Researcher: A lone histidine stands out among the lysines and arginines of this site on 60S ribosomal protein L30.

The target sequence is: MRGKSNKGDNVTSSLLLAMRTGKYIVGFKRAIKSVIMKKAKCLVISSNFPSTKRKLLEYYSVLAGGLPIIFHSANNEELGSITERGHRLGCISIIDQGEAELIPAKGE

The starting antibody Fv, numbered sequentially along each chain, is: VH: EVQLVESGGGLVQPGGSLRLSCAASGFHFDIEPMNWVRQAPGKGLEWVSWINYDGNDIYYADSVKGRFTISRDNAKNSLSLQMNSLRDEDTAVYYCARYPFINNDETIDVWGQGTTVTVSS VL: DIQMTQSPSSVSASVGDRVTITCRASQGVKKRLAWYQQKPGKAPKFLIYAASRLASGVPSRFSGSGSGTDFTLTISSLQPEDFATYYCLQRYGGHKTFGGGTKVEIK

Co-folded model of the target and the binder:
Amino acid sequence: MRGKSNKGDNVTSSLLLAMRTGKYIVGFKRAIKSVIMKKAKCLVISSNFPSTKRKLLEYYSVLAGGLPIIFHSANNEELGSITERGHRLGCISIIDQGEAELIPAKGE
Amino acid sequence: EVQLVESGGGLVQPGGSLRLSCAASGFHFDIEPMNWVRQAPGKGLEWVSWINYDGNDIYYADSVKGRFTISRDNAKNSLSLQMNSLRDEDTAVYYCARYPFINNDETIDVWGQGTTVTVSS
Amino acid sequence: DIQMTQSPSSVSASVGDRVTITCRASQGVKKRLAWYQQKPGKAPKFLIYAASRLASGVPSRFSGSGSGTDFTLTISSLQPEDFATYYCLQRYGGHKTFGGGTKVEIK
């Protein structure tokens, strides 16, 4: 029963575990800086993230050698709520995923 | 050096309006959320408002909601507080404060020196 | 809004004393609590974030603890420069709330 197809819940659970046990940065411009500084391991964005800003993140991802971008099904209000930030949240940069597996290990 | 410098305080009658400004320097203003915090004479600190880095998300204390408007101009590194329908209880020193993300937490770290607003009949 | 009850409202102490200040939140705020020091006529100074992490440049005699609803700031050996008013701040929701303050004054 608990193993039913809850794909969005798996991404959300992994994100919350990464935020609890790892290191991250919130905010679009902070995320850009973290990619430029080669600290970001992946990006997570809300479903309603503006297309112009999304294109810019994709551009910097390519320059960084193909940095993973995870498109969360939650909009920025929902993402802010489930991450307990107290405000709308459109973009998260994961610096260290800690105990989470947001990014599958290569060769798994 | 990170600096926040408030201006625009003064004496105003009840029901009047005043606009406060905060000039930011020494950091990337356009990536940091900002706050206004006030302190009435002889009283404690009271949070007034918060605005996200891009101005698209805003919160107000219930005591000022509907009367005060926070805004920012990232091109000018400037934070503003438009205060309308002022009351005696709005008399305070008003602080501008930045709200960076540090080690998985968000908090107020740098404060300006404050600007004084006096509302008197 | 989350109410923050800070106690005591004042404490008289001597140099070298251990001083403990508490904040209680009306509902859980996890570790989203900070501490500030304010001297008369000055802006507040950032001391502690995430309940227990020292801000840069803050002496190790300051420490913070707690989670959820109950939080403590401790000054292990009070110094002359530590006579000030201390405030907690919760930042769990969109609305932020300061405690009422604790004045630490010379005995």

Modeller: That is target His87, in a loop. The structures and outcomes here are all predictions, untested by experiment.

Researcher: What does heavy Asp30Gly do in CDR-H1?

Modeller: It is predicted to destabilize the complex severely. The aspartate forms a salt bridge with target Lys29, and the variant has no reliable pose. Removing the side chain while loosening the backbone may be the cause.

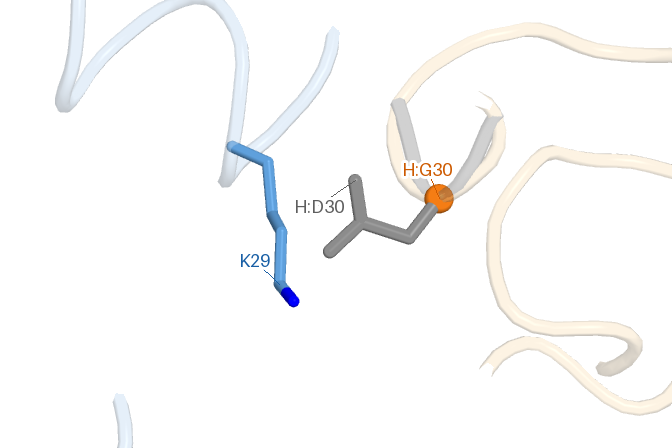
Heavy Asp30Gly is overlaid on the baseline pose near target Lys29, with the old side chain gray, the new residue orange and the target blue. In every panel, a dashed line is a polar contact in that particular model; a bond that most other predictions lack is treated as absent in the text.

Researcher: And heavy Tyr59Leu+Asn104Tyr, in CDR-H2 and CDR-H3?

Modeller: A large destabilization is predicted. Heavy Tyr59 lies against target His87 and hydrogen-bonds to the Gly86 backbone, while heavy Asn104 bonds to the backbone of target Gly22 and Tyr24. The replacements probably cannot reproduce those bonds, but no convincing pose emerges, and neither edit can be blamed alone.

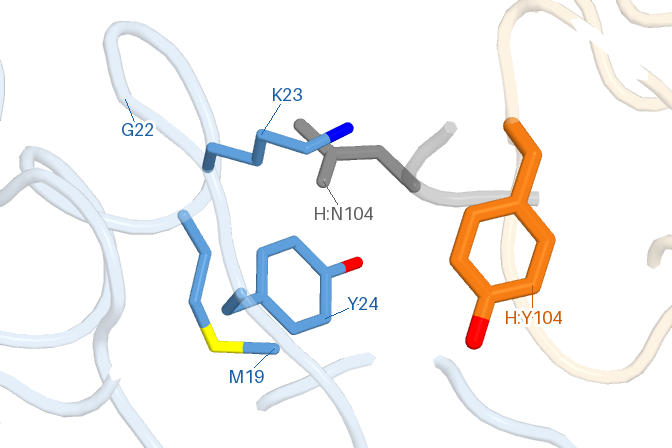
Heavy Asn104Tyr is overlaid on the baseline pose beside target Gly22, Lys23 and Tyr24.

Researcher: What about light Tyr92Phe in CDR-L3?

Modeller: Predicted stability is essentially unchanged, so the baseline stays. Either ring only grazes the target loop around Glu84 and Gly86, suggesting that the hydroxyl contributes little.

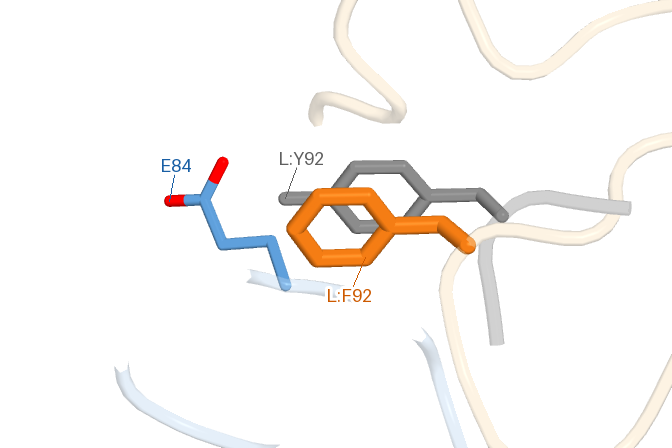
Light Tyr92Phe is shown with target Glu84.

Researcher: How does heavy Phe101Tyr fare in CDR-H3?

Modeller: It is predicted to destabilize the complex greatly. Phenylalanine rests on the target strand at Tyr24, Ile25 and Val26, and against Arg30. An added hydroxyl may be hard to accommodate there, though there is no trustworthy pose to show it.

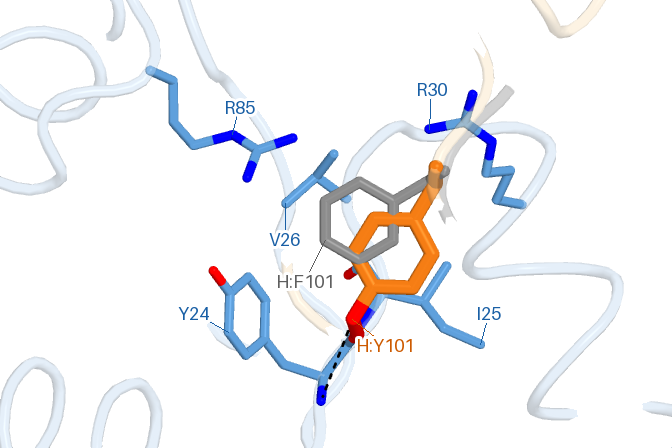
Heavy Phe101Tyr is shown with target Tyr24, Ile25, Val26 and Arg30.

Researcher: And heavy Pro100Gly, next door?

Modeller: This edit is predicted to stabilize the complex and enters the baseline. Both residues merely brush target Arg30, so the contact changes lie elsewhere. Heavy Tyr53 gains a hydrogen bond to target Lys53, and heavy Glu106 settles against target Val26. Meanwhile, heavy Ile31 loses its packing against target Arg30, and heavy Tyr59 its bond to target Gly86. Removing proline's rigid ring may let the loops reseat.

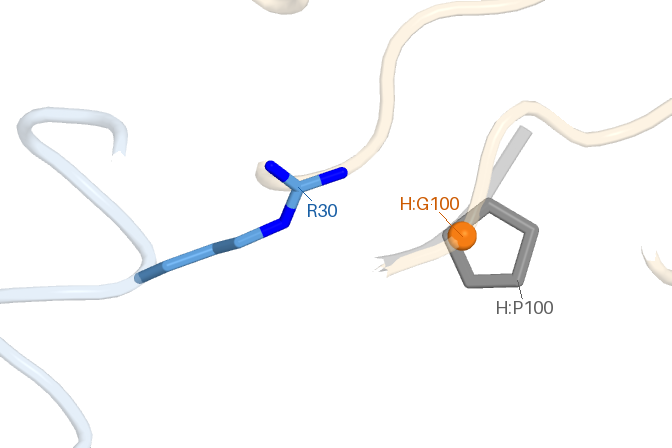
Heavy Pro100Gly is shown with target Arg30.

Researcher: What happens with heavy Gly100Lys?

Modeller: The prediction is a far less stable complex. Glycine sits at the fringe of target Arg30, and the lysine variant finds no dependable pose. A long, positive side chain plausibly crowds or repels that arginine.

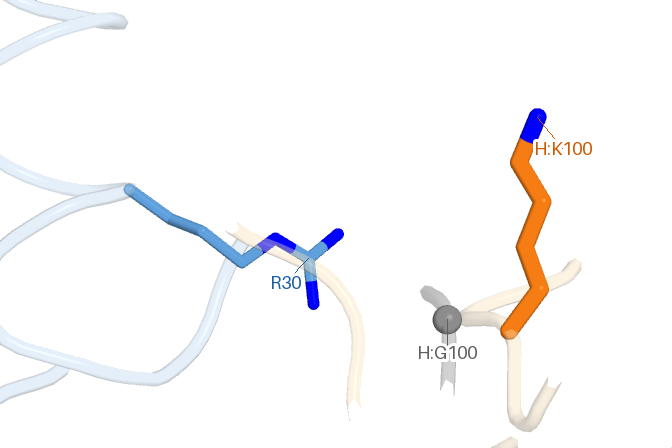
Heavy Gly100Lys appears beside target Arg30.

Researcher: What about light Gly94Tyr in CDR-L3?

Modeller: It is predicted to stabilize the complex and is carried forward. Glycine now hardly reaches target Gly86, whereas tyrosine covers Gly86 and His87, apparently filling unused space. Light Arg32 trades its backbone bond to target Glu84 for a salt bridge, light Arg91 takes up that backbone, and heavy Glu106 pairs with target Arg85.

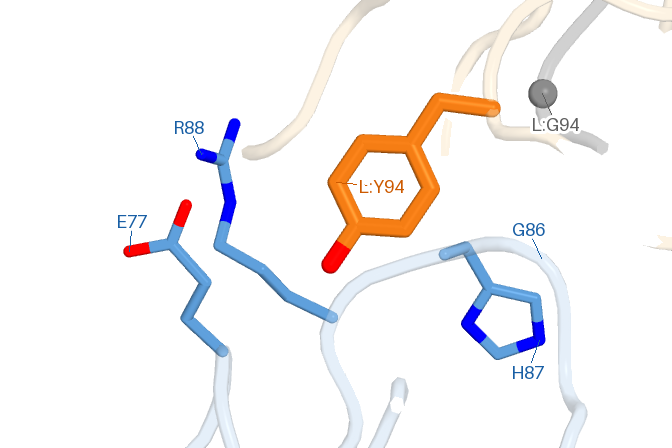
Light Gly94Tyr is shown with target Glu77, Gly86, His87 and Arg88.

Researcher: How does the trial of heavy Tyr99Glu+Glu106Gln in CDR-H3 go?

Modeller: Together they are predicted to destabilize the complex sharply. Heavy Tyr99 bonds through its backbone to target Arg30. Heavy Glu106 forms salt bridges with target Arg30 and Arg85 and a hydrogen bond with His87. Losing its charge may be costly, but the variant lacks a credible pose and the edits are not separated.

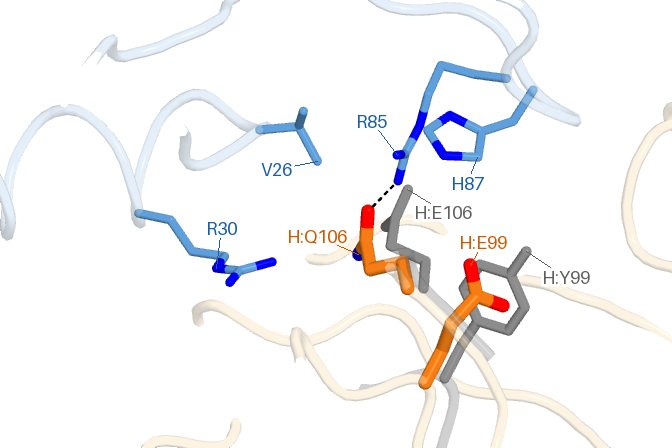
Heavy Tyr99Glu+Glu106Gln is shown with target Val26, Arg30, Arg85 and His87.

Researcher: And heavy Phe101Tyr on the present baseline?

Modeller: Destabilization is again predicted, though less drastic. Tyrosine hydrogen-bonds to the backbone of target Tyr24 but gives up packing against Val26, and heavy Tyr53 loses its bond to target Lys53. The new polar contact apparently does not repay those losses.

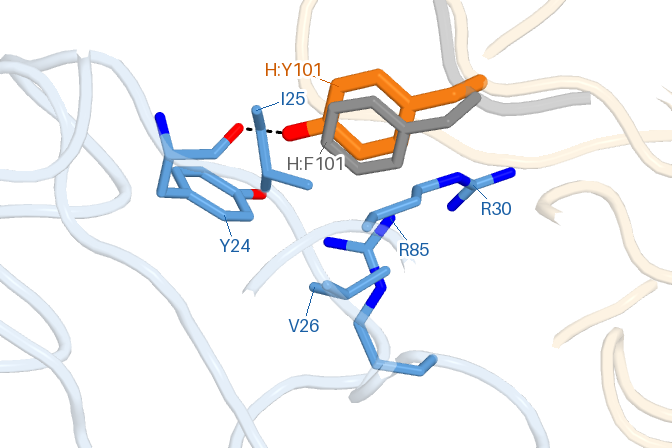
Heavy Phe101Tyr appears among target Tyr24, Ile25, Val26 and Arg30.

Researcher: What comes of heavy Tyr53Trp+Asn104Trp, in CDR-H2 and CDR-H3?

Modeller: The pair is predicted to destabilize the complex strongly. Heavy Trp53 lies against target Phe28 and Lys29 but lacks tyrosine's bond to Lys53. Heavy Trp104 spreads over target Lys23, Tyr24 and Ile95, forfeiting the amide's bonds to the Gly22 and Tyr24 backbone. Extra bulk seems a poor substitute for those bonds, though each edit's share is unknown.

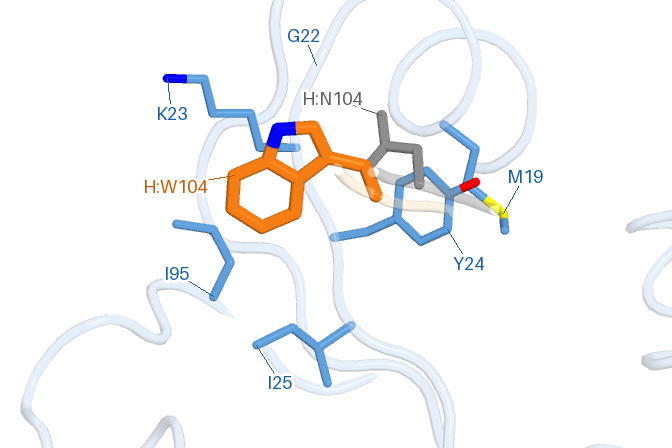
Heavy Asn104Trp is shown with target Gly22, Lys23, Tyr24 and Ile95.

Researcher: And heavy Asp30Gln + light Arg91Asp, in CDR-H1 and CDR-L3?

Modeller: A major loss of stability is predicted. Glutamine removes the charge facing target Lys29. Light Arg91, despite its like charge, leans on target Arg85 and bonds to the Glu84 and Arg85 backbone, which a short aspartate probably cannot do. With no reliable pose, either edit could be responsible.

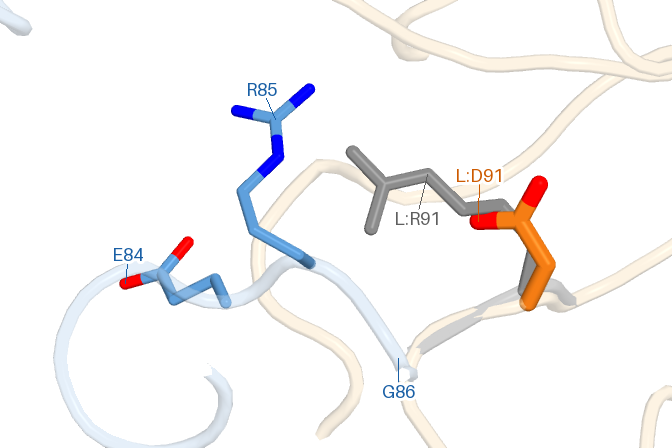
Light Arg91Asp is overlaid on the baseline pose beside target Glu84, Arg85 and Gly86.

Researcher: What about heavy Trp50Tyr+Tyr53Ile in CDR-H2?

Modeller: This combination is predicted to destabilize the complex. Heavy Tyr50 still meets target His87, and heavy Ile53 still meets target Lys29, but the hydrogen bond to target Lys53 disappears. Light Arg32 also exchanges its salt bridge with target Glu84 for backbone bonds, so the cost may be spread across the interface.

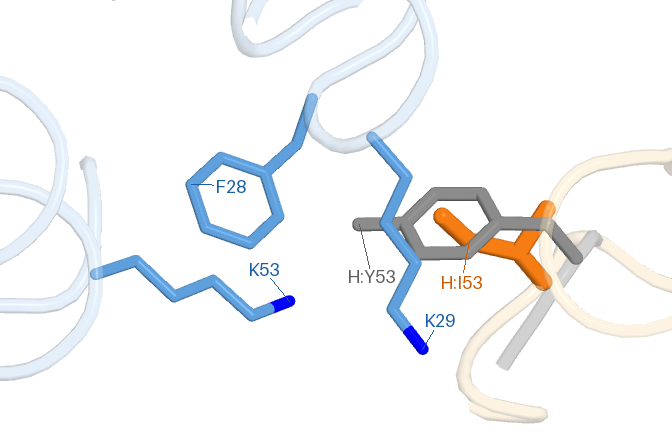
Heavy Tyr53Ile is shown with target Phe28, Lys29 and Lys53.

Researcher: And heavy Tyr53Asp?

Modeller: It is predicted to stabilize the complex and joins the baseline. Aspartate keeps the packing against target Lys29 and hydrogen-bonds to its backbone instead of to target Lys53. Heavy Ile31 and Pro33 close onto target Arg30, although heavy Asp30 loses its salt bridge. A small acid may suit this lysine-rich patch by allowing a closer approach.

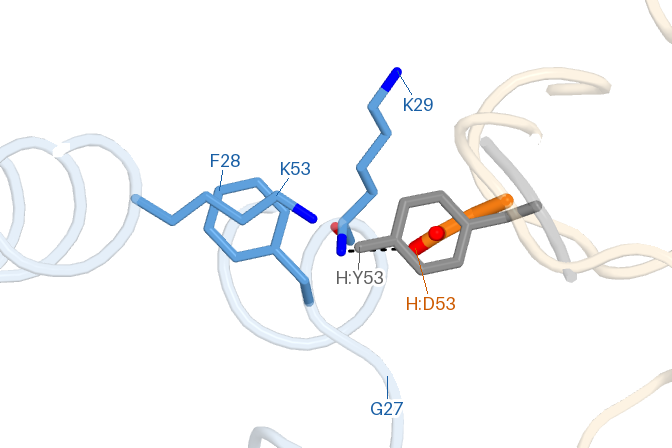
Heavy Tyr53Asp is shown with target Gly27, Phe28, Lys29 and Lys53.

Researcher: What does light Lys96His do in CDR-L3?

Modeller: The complex is predicted to be about as stable as before, so lysine stays. Lysine bonds to the backbone of target Gly86, which histidine only skims, suggesting that this bond is dispensable.

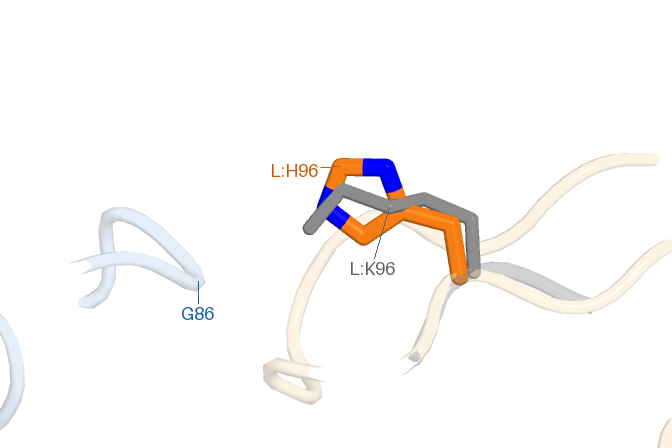
Light Lys96His is shown with target Gly86.

Researcher: How about heavy Asp30Tyr+Asn56Asp, in CDR-H1 and CDR-H2?

Modeller: Jointly they are predicted to stabilize the complex, and both are kept. The old residues scarcely reach the target. Now heavy Tyr30 rests against target Lys29, and heavy Asp56 forms a salt bridge with target Lys53. Heavy Asp54 also pairs with target Lys29, and heavy His28 packs against target Lys33. Packing and charge may both help, but neither edit is isolated.

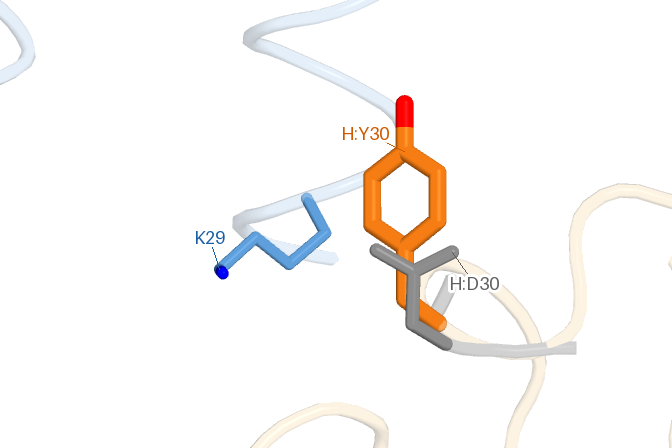
Heavy Asp30Tyr is shown with target Lys29.

Researcher: Which design is best overall?

Modeller: The one carrying heavy Asp30Tyr+Tyr53Asp+Asn56Asp+Pro100Gly and light Gly94Tyr. Its interface is confidently modelled, and the complex is predicted to be far more stable than at the start.

Its sequence is: VH: EVQLVESGGGLVQPGGSLRLSCAASGFHFYIEPMNWVRQAPGKGLEWVSWINDDGDDIYYADSVKGRFTISRDNAKNSLSLQMNSLRDEDTAVYYCARYGFINNDETIDVWGQGTTVTVSS VL: DIQMTQSPSSVSASVGDRVTITCRASQGVKKRLAWYQQKPGKAPKFLIYAASRLASGVPSRFSGSGSGTDFTLTISSLQPEDFATYYCLQRYGYHKTFGGGTKVEIK

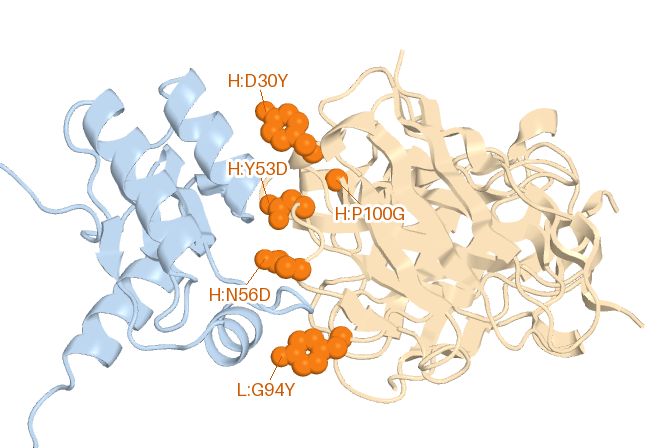
The whole complex shows the target in pale blue and the binder in pale orange, with side chains that differ from the start as orange spheres.

Researcher: What does this target want from a binder?

Modeller: The predictions favor acids facing its basic residues: heavy Asp53, Asp54 and Asp56 around target Lys29 and Lys53, heavy Glu32 and Glu106 at target Arg30, and heavy Asp57 at target Arg88. Target Glu84 takes the reverse pairing, with light Lys30 and Arg32.

They also favor aromatic packing, with heavy Phe101 on the target strand and heavy Trp50, heavy Tyr59 and light Tyr94 around target His87. Heavy Asn104 and light Arg91 supply hydrogen bonds to the target backbone, and glycine is preferred at heavy position 100.

They argue against tyrosine at heavy 101, lysine at heavy 100 and glycine at heavy 30. Large rings at heavy 104, a neutral heavy 106 and an acidic light 91 also look unfavorable, though that evidence comes only from paired edits.